Q: The target is a MoaD/ThiS family protein from Thermoprotei: MTLIKFYGYYREKIGENSIEVRGAYTLQELLEKLKEELKEKKEILFEDGKLKRNILLAVNDDLVSLDNIAEVYISDKDTVSIMPLPSGG

The starting nanobody, numbered sequentially rather than by an antibody scheme, is: DVQLQESGGGSVQAGGSLTLSCTASGLSSGLTLIGWYRQAPGKERELIATIIPGDGTYYKDSVQGRFIITRDNTGDNTKSTVTLQMNRLKPEDTAVYYCNTFSYRRDTHTWGQGTRVTVSS

Co-folded model of the target and the binder:
């Protein structure tokens, strides 16, 4: 299974540090399964069926463009991080 | 601990350019952003540009296309020089500019002392 970790505002609103997802081979597939897992909470991360544009998304420690998520392959050893831009303090 | 030193601020005419520099040491690995914030008089501090490992960059809309953030790691992954090239400056860009790191895992900011930029019309 692939581990999805939430940080900052998203961790607080979702109420979970992480969620485990099975059976995804691309980041796009993973995010669709996450949407299903979140149910009514999906609106915290998704708008019009797509991940909100102000989200920072990383596979392990590497940021991924939201425009190419269908082309990013993942494995059961990967951690996907969902992070807000930090506030100005 | 992380230590940050900014330089390169000053006064310029509108339409001009400035380059800000930040030398960072003591950086932790992982999910850590390094970048630039600014605070204009009477305004809240705002994130304007950031780099993360893995070639990601972010720019606030008001600076997109005019500002360029770059990072140079000089052989030691605990140190970086981060540069903000500011082009086509406007009076609205007048602010104190801060180098900053943010660690998602520690949920903490580290701030430089700030460098003042003044853009005259």
């Amino acid at each position: 299974m692939t581990l999805i970790k939430f940080y900052g505002y998203y961790r607080e609103k979702i109420g979970e540090n992480s969620i485990e997802v099975r059976g995804a081979y691309t980041l796009q597939e993973l995010l669709e399964k996450l949407k299903e897992e979140l149910k009514e909470k999906k609106e915290i991360l998704f708008e019009d069926g797509k991940l909100k544009r102000n989200i920072l998304l990383a596979v392990n420690d590497d940021l991924v463009s939201l425009d190419n998520i269908a082309e990013v392959y993942i494995s059961d050893k990967d951690t996907v991080s969902i992070m807000p831009l930090p506030s100005g303090g | 601990d992380v230590q940050l030193q900014e330089s390169g601020g000053g006064s310029v005419q509108a339409g001009g350019s400035l380059t800000l520099s930040c030398t960072a040491s003591g950086l932790s690995s992982g999910l850590t952003l390094i970048g630039w914030y600014r605070q204009a008089p009477g305004k809240e501090r705002e994130l304007i540009a950031t780099i993360i490992p893995g070639d990601g960059t972010y720019y606030k809309d008001s600076v997109q296309g005019r500002f360029i953030i770059t990072r140079d790691n000089t052989g030691d992954n605990t140190k970086s020089t981060v540069t903000l090239q500011m082009n086509r400056l406007k009076p609205e860009d007048t602010a104190v500019y801060y180098c900053n790191t943010f660690s998602y895992r520690r949920d903490t900011h580290t701030w430089g002392q700030g460098t003042r930029v003044t853009v005259s019309s």

A: The structures and binding outcomes here are all predictions, with no measured affinities behind them.

Q: What do the binder mutations L31N, L33G, G56H and F102L do?

A: Predicted binding is greatly reduced. In the starting binder, L31 rests against target Y7, D61 and M83, L33 against target L56 and P86, and F102 against P86, while G56 only grazes target L63. The variant has no reliable pose. Losing so much nonpolar surface may be the cause.

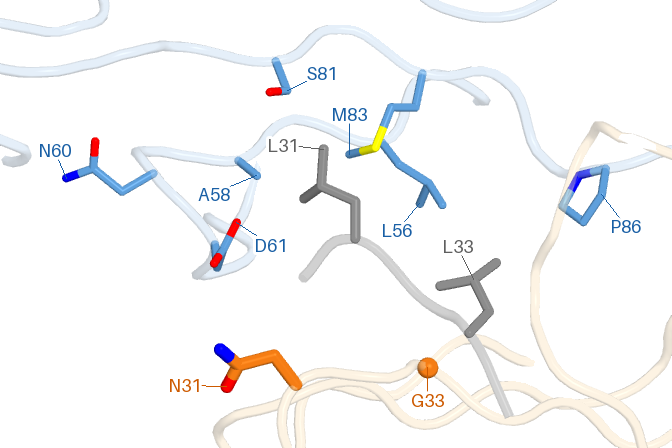
L31N and L33G near target L56, D61, M83 and P86, with old side chains gray, new ones orange and target residues blue. The close-ups each come from a single predicted structure, whose polar contacts are dashed; the text counts only contacts that most of the models share.

Q: What about L31R with L33W?

A: This is a poorer predicted binder than the start, which remains the working design. Again the model finds no dependable pose. A charged arginine and a bulky tryptophan may fit badly where leucines meet target M83, L56 and P86.

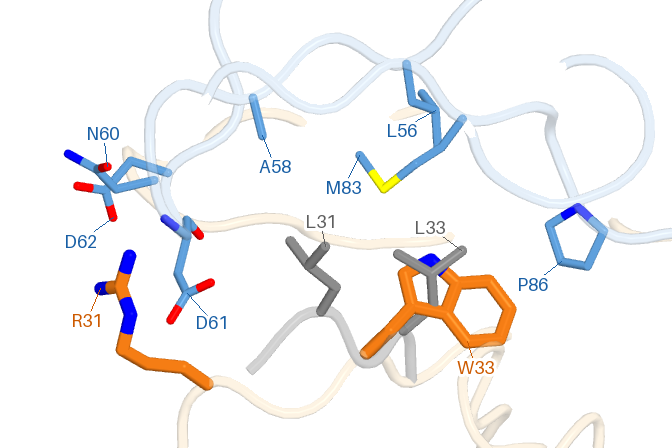
L31R and L33W near target L56, D61, M83 and P86.

Q: And G30K with P53A?

A: Predicted affinity increases, and both mutations enter the working design. In CDR1, G30 hardly reaches target D61, whereas K30 lies against D61 and D62 and forms a salt bridge with D62. In CDR2, P53 only skims the target, but A53 settles against its L63 and V64. Binder L31 also gains a backbone-to-backbone hydrogen bond with D61. Charge pairing and a closer fit probably help, though their shares are unknown.

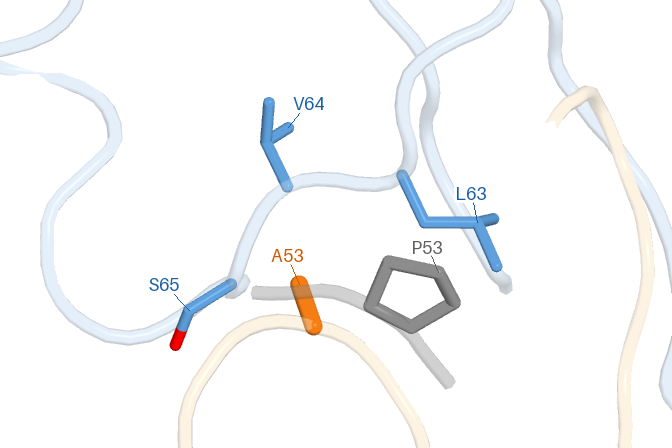
P53A beside target L63, V64 and S65.

Q: How does a step with I52L, G56S, F102Y and D107E fare?

A: It outperforms the working design in silico, so all four are kept. In CDR3, D107 has no lasting contact, but the longer E107 reaches target R11 for a salt bridge. Binder position 52 still meets target L56, position 102 still meets target P86, and position 56 stays free. The bridge is a plausible explanation, though no variant isolates it.

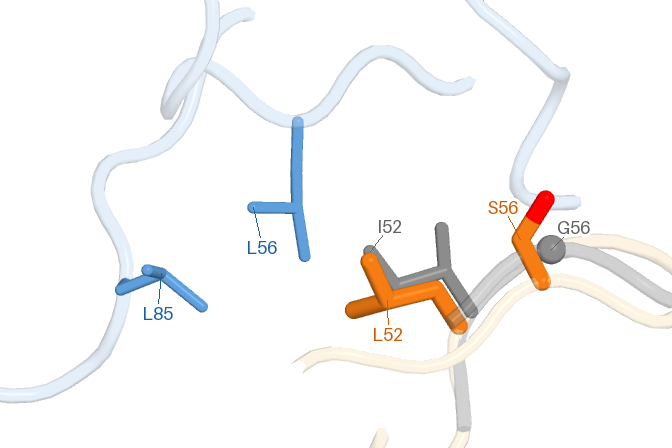
I52L and G56S, shown with target L56 and L85.

Q: What follows from T32R, L33M, Y102F and Y104F?

A: Predicted binding is reduced, so the step is dropped. The pose shifts: R32 gains contact with target D61, M33 trades target P86 for L63, and F102 lets go of P86. Binder Y104 lies on target Y7, M83 and P84, hydrogen bonding to the P84 backbone. F104 instead sits among target A58, D61, L63, S81 and M83, with backbone hydrogen bonds to Y7 and D61. Binder S29 and L31 find new hydrogen bonds, but these apparently cannot offset losses that include the K30 salt bridge.

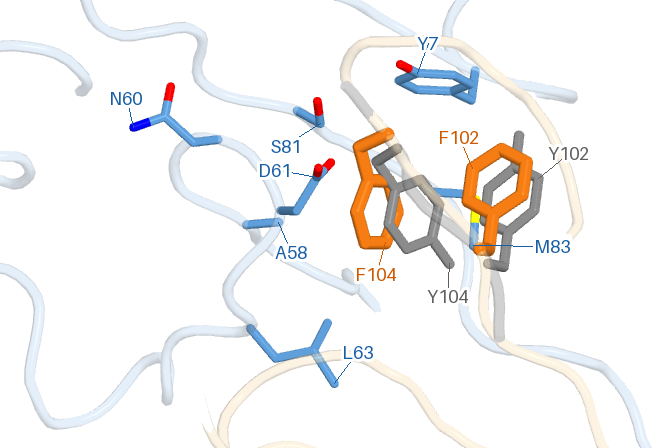
Y104F and Y102F, shown with target Y7, D61, L63 and M83.

Q: What happens with S29E and L31Y?

A: The variant is far less likely to bind, by the model. S29 brushes target D61, while E29 makes no stable contact. Y31 still touches D61 but loses the leucine's backbone hydrogen bond and its contact with target M83. Binder Y104 also stops packing against target Y7 and P84, and the E107 salt bridge disappears. The larger ring may unseat the loop, and an acid may be unwelcome near D61.

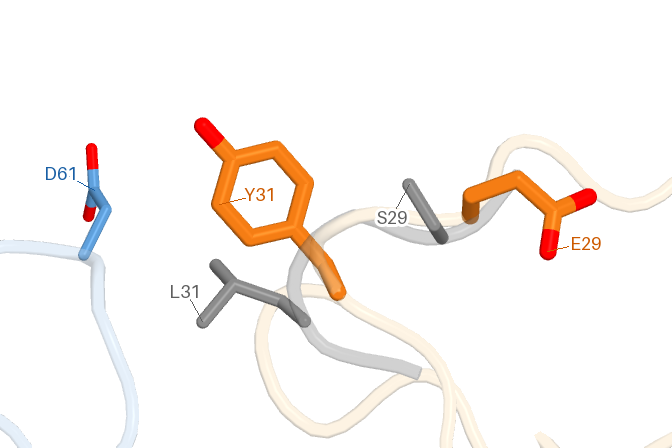
L31Y and S29E with target D61.

Q: What about L31G and A53Y?

A: Predicted affinity decreases sharply. G31 keeps the backbone hydrogen bond to target D61 but has no side chain to cover M83. Y53 retains target L63 and loses V64, and binder Y104 comes away from target P84. The backbone bond alone seems insufficient to hold this arrangement.

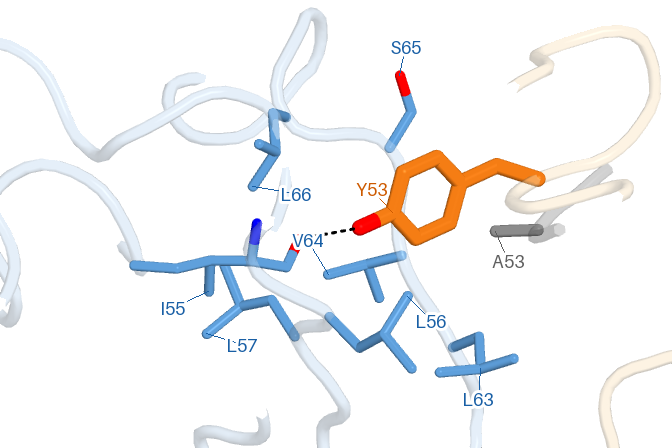
A53Y among target L56, L63, V64 and S65.

Q: How do L33F, Y58K, Y102W and E107G compare?

A: They underperform badly in silico, leaving no trustworthy pose. Larger rings replace two binder residues that meet target P86, a charge replaces the CDR2 tyrosine on target L85, and glycine cannot pair with target R11. Any of these could contribute.

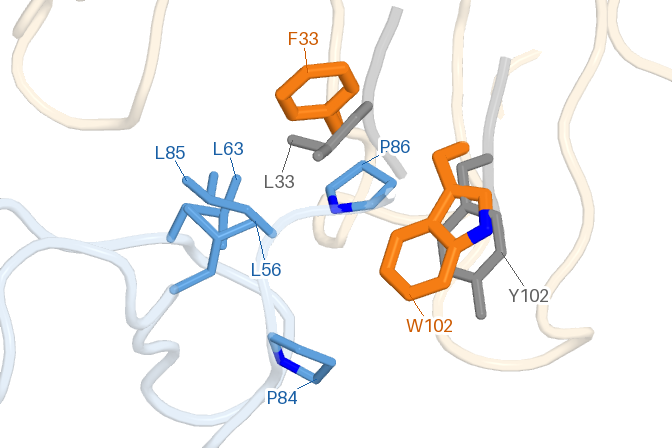
L33F and Y102W near target L56, L85 and P86.

Q: And S29V, L52A, Y104F and E107G?

A: This is a much poorer predicted binder, and its placement is uncertain. S29 has little contact to lose. The other mutations shorten the side chain on target L56, remove the hydroxyl that presumably bonds to target P84, and delete the charge facing target R11, so several supports may go at once.

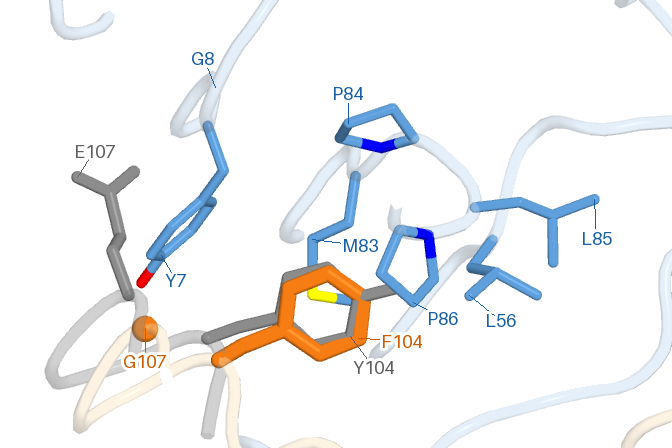
Y104F and E107G near target Y7, M83 and P84.

Q: What comes of L31V, L52F, Y58W and Y102L?

A: Predicted binding falls steeply, and no convincing pose emerges. These binder positions ordinarily meet target M83, L56, L85 and P86, respectively. All the replacements are hydrophobic, which suggests that size and shape matter too.

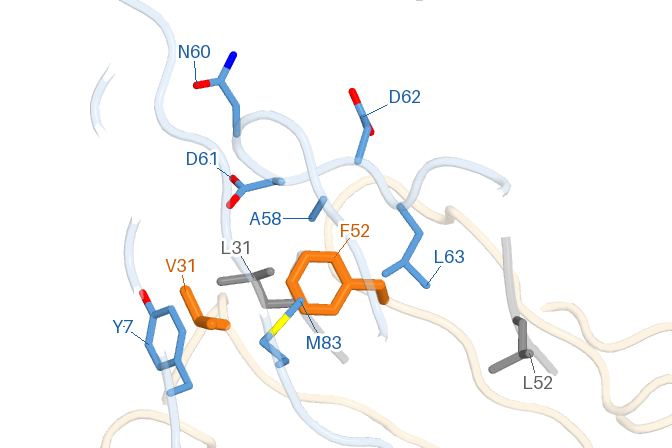
L31V and L52F near target D61, L63 and M83.

Q: What do L31W, Y58R, Y102K and R105A give?

A: The model rates binding as far less likely and cannot place the variant reliably. Binder R105 forms a salt bridge with target D61, which alanine cannot do. Charges also replace the rings on nonpolar target L85 and P86, and tryptophan may crowd target M83.

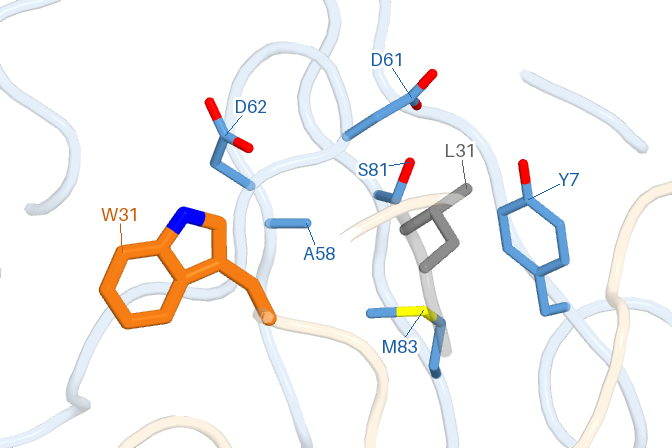
L31W near target Y7, D61 and M83.

Q: How about L33E, Y58L, Y102F and E107R?

A: Predicted affinity drops greatly, with no dependable pose to inspect. E33 puts an acid where leucine meets target L56 and P86, and R107 could repel target R11, the partner of E107. Both look unfavorable, though the changes facing target L85 and P86 may also count.

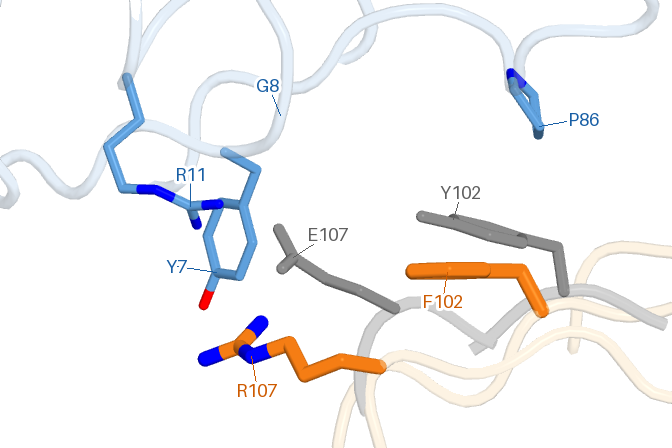
E107R and Y102F near target R11 and P86.

Q: What is the effect of L31I and Y104F?

A: Predicted binding is much reduced. I31 touches target D61 and L63 but loses M83 and the backbone hydrogen bond. F104 keeps target M83 and picks up L56, while giving up Y7, P84 and the hydrogen bond to P84. Even these conservative swaps cost specific contacts, perhaps through isoleucine's branching and the missing hydroxyl.

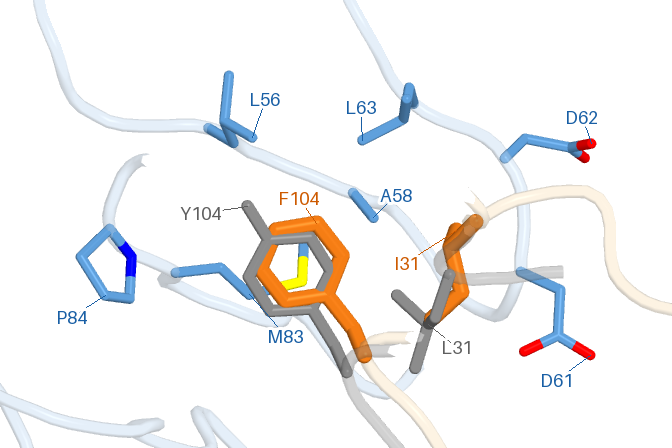
Y104F and L31I among target L56, D61, L63 and M83.

Q: And L31H, A53L, Y58L and H109N?

A: The variant strongly underperforms in silico. The binder shifts, leaving H31 and L53 only grazing target D61, while L58 moves from target L85 to L63 and S65. N109 sits closer against target P86 than the histidine does, and other contacts appear. However, binder K30 loses its salt bridge and L33 leaves target L56, which probably outweighs the gains.

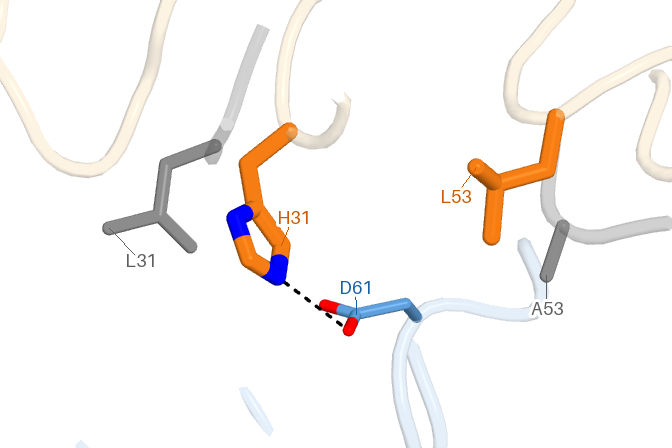
L31H and A53L with target D61.

Q: What about K30F, L31I, L52M and Y102F?

A: The result is a far poorer predicted binder. F30 only skims target Y7 and D61 and cannot form a salt bridge with D62. I31 keeps target M83 but lacks the backbone hydrogen bond, M52 moves from target L56 to L63, and F102 stays on target P86. Binder A53 loses target V64, Y104 loses its packing on P84, and R105 its bridge to D61. A weaker hold on the acidic loop is a likely contributor.

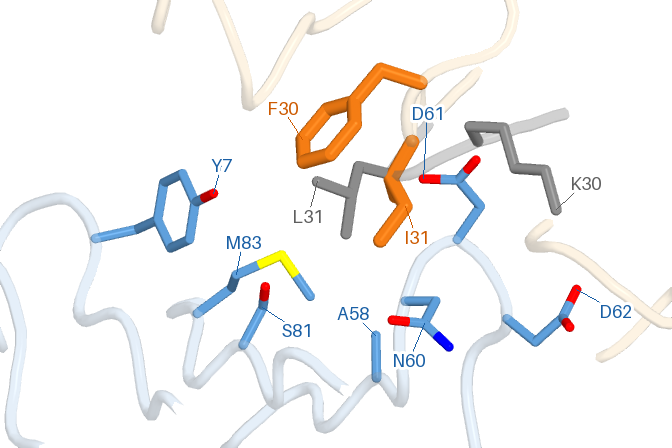
L31I and K30F near target Y7, D61, D62 and M83.

Q: How do L31P, T50Y, Y58F and Y102W fare?

A: Predicted affinity decreases greatly, and the pose is unresolved. Proline has no backbone NH and restricts the loop, which could disturb the hydrogen bond to target D61. T50 only brushes target L85, and larger rings at binder positions 50 and 102 may crowd L85 and P86.

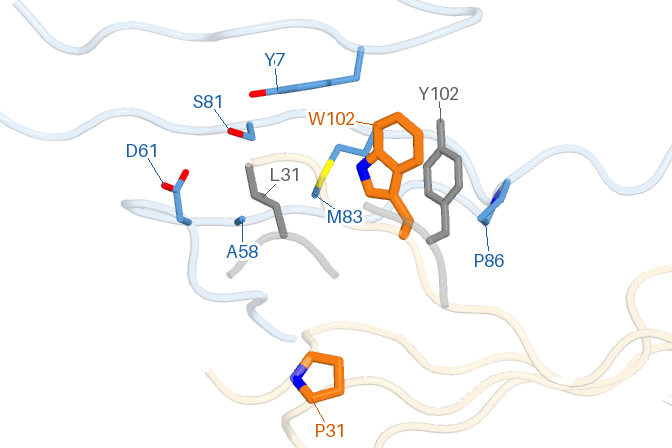
L31P and Y102W near target D61, M83 and P86.

Q: What happens with L52H, A53V, Y58M and Y104L?

A: Binding becomes much less likely, by the model. H52 trades target L56 for L63, V53 loses target V64, and M58 keeps target L85 while adding N54. L104 meets target L56, L63 and M83 but abandons Y7 and P84. Binder L31 also loses M83 and its backbone hydrogen bond, suggesting that the loops depend on each other for positioning.

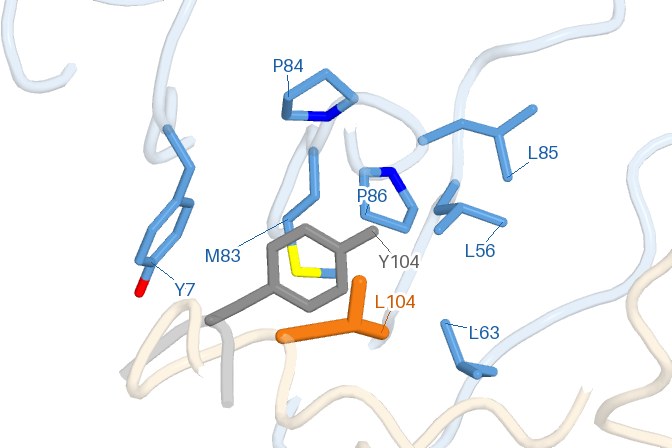
Y104L among target Y7, L56, L63, M83 and P84.

Q: Which design comes out best overall?

A: The working design, carrying G30K, I52L, P53A, G56S, F102Y and D107E. It is a far better predicted binder than the start, although its modelled interface is only moderately certain. Its sequence is: DVQLQESGGGSVQAGGSLTLSCTASGLSSKLTLIGWYRQAPGKERELIATILAGDSTYYKDSVQGRFIITRDNTGDNTKSTVTLQMNRLKPEDTAVYYCNTYSYRRETHTWGQGTRVTVSS

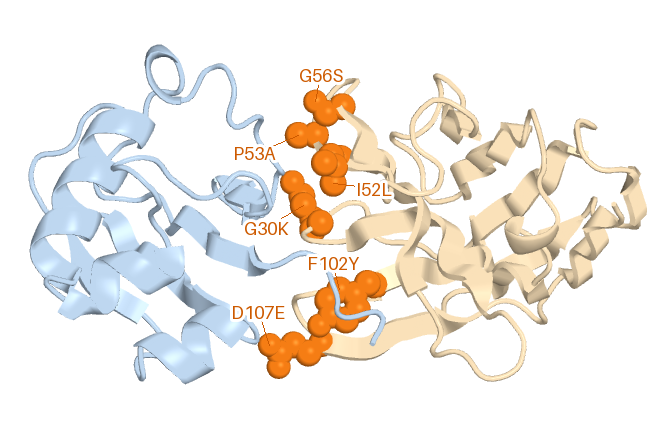
The final complex, with the target pale blue, the binder pale orange and side chains that differ from the start as orange spheres.

Q: What does this target want from a binder?

A: The predictions favor a closely fitted hydrophobic center with complementary charges around it. Binder L31 covers target M83 and holds its backbone against D61, while Y104 lies on target Y7, M83 and P84 and hydrogen bonds to P84. Every variant replacing either fares worse in the model, though always alongside other mutations.

Leucines at binder positions 33 and 52 suit target L56, and a small alanine at 53 fits against target L63 and V64. Binder Y58 and framework L47 cover target L85, an aromatic ring at 102 joins L33 on target P86, and framework Y37 meets target G88. At the edges, the predictions favor positive K30 and R105 facing target D62 and D61, and negative E107 facing target R11.

They disfavor combinations that put charges on the nonpolar center, resize its side chains, remove the Y104 hydroxyl or break those salt bridges.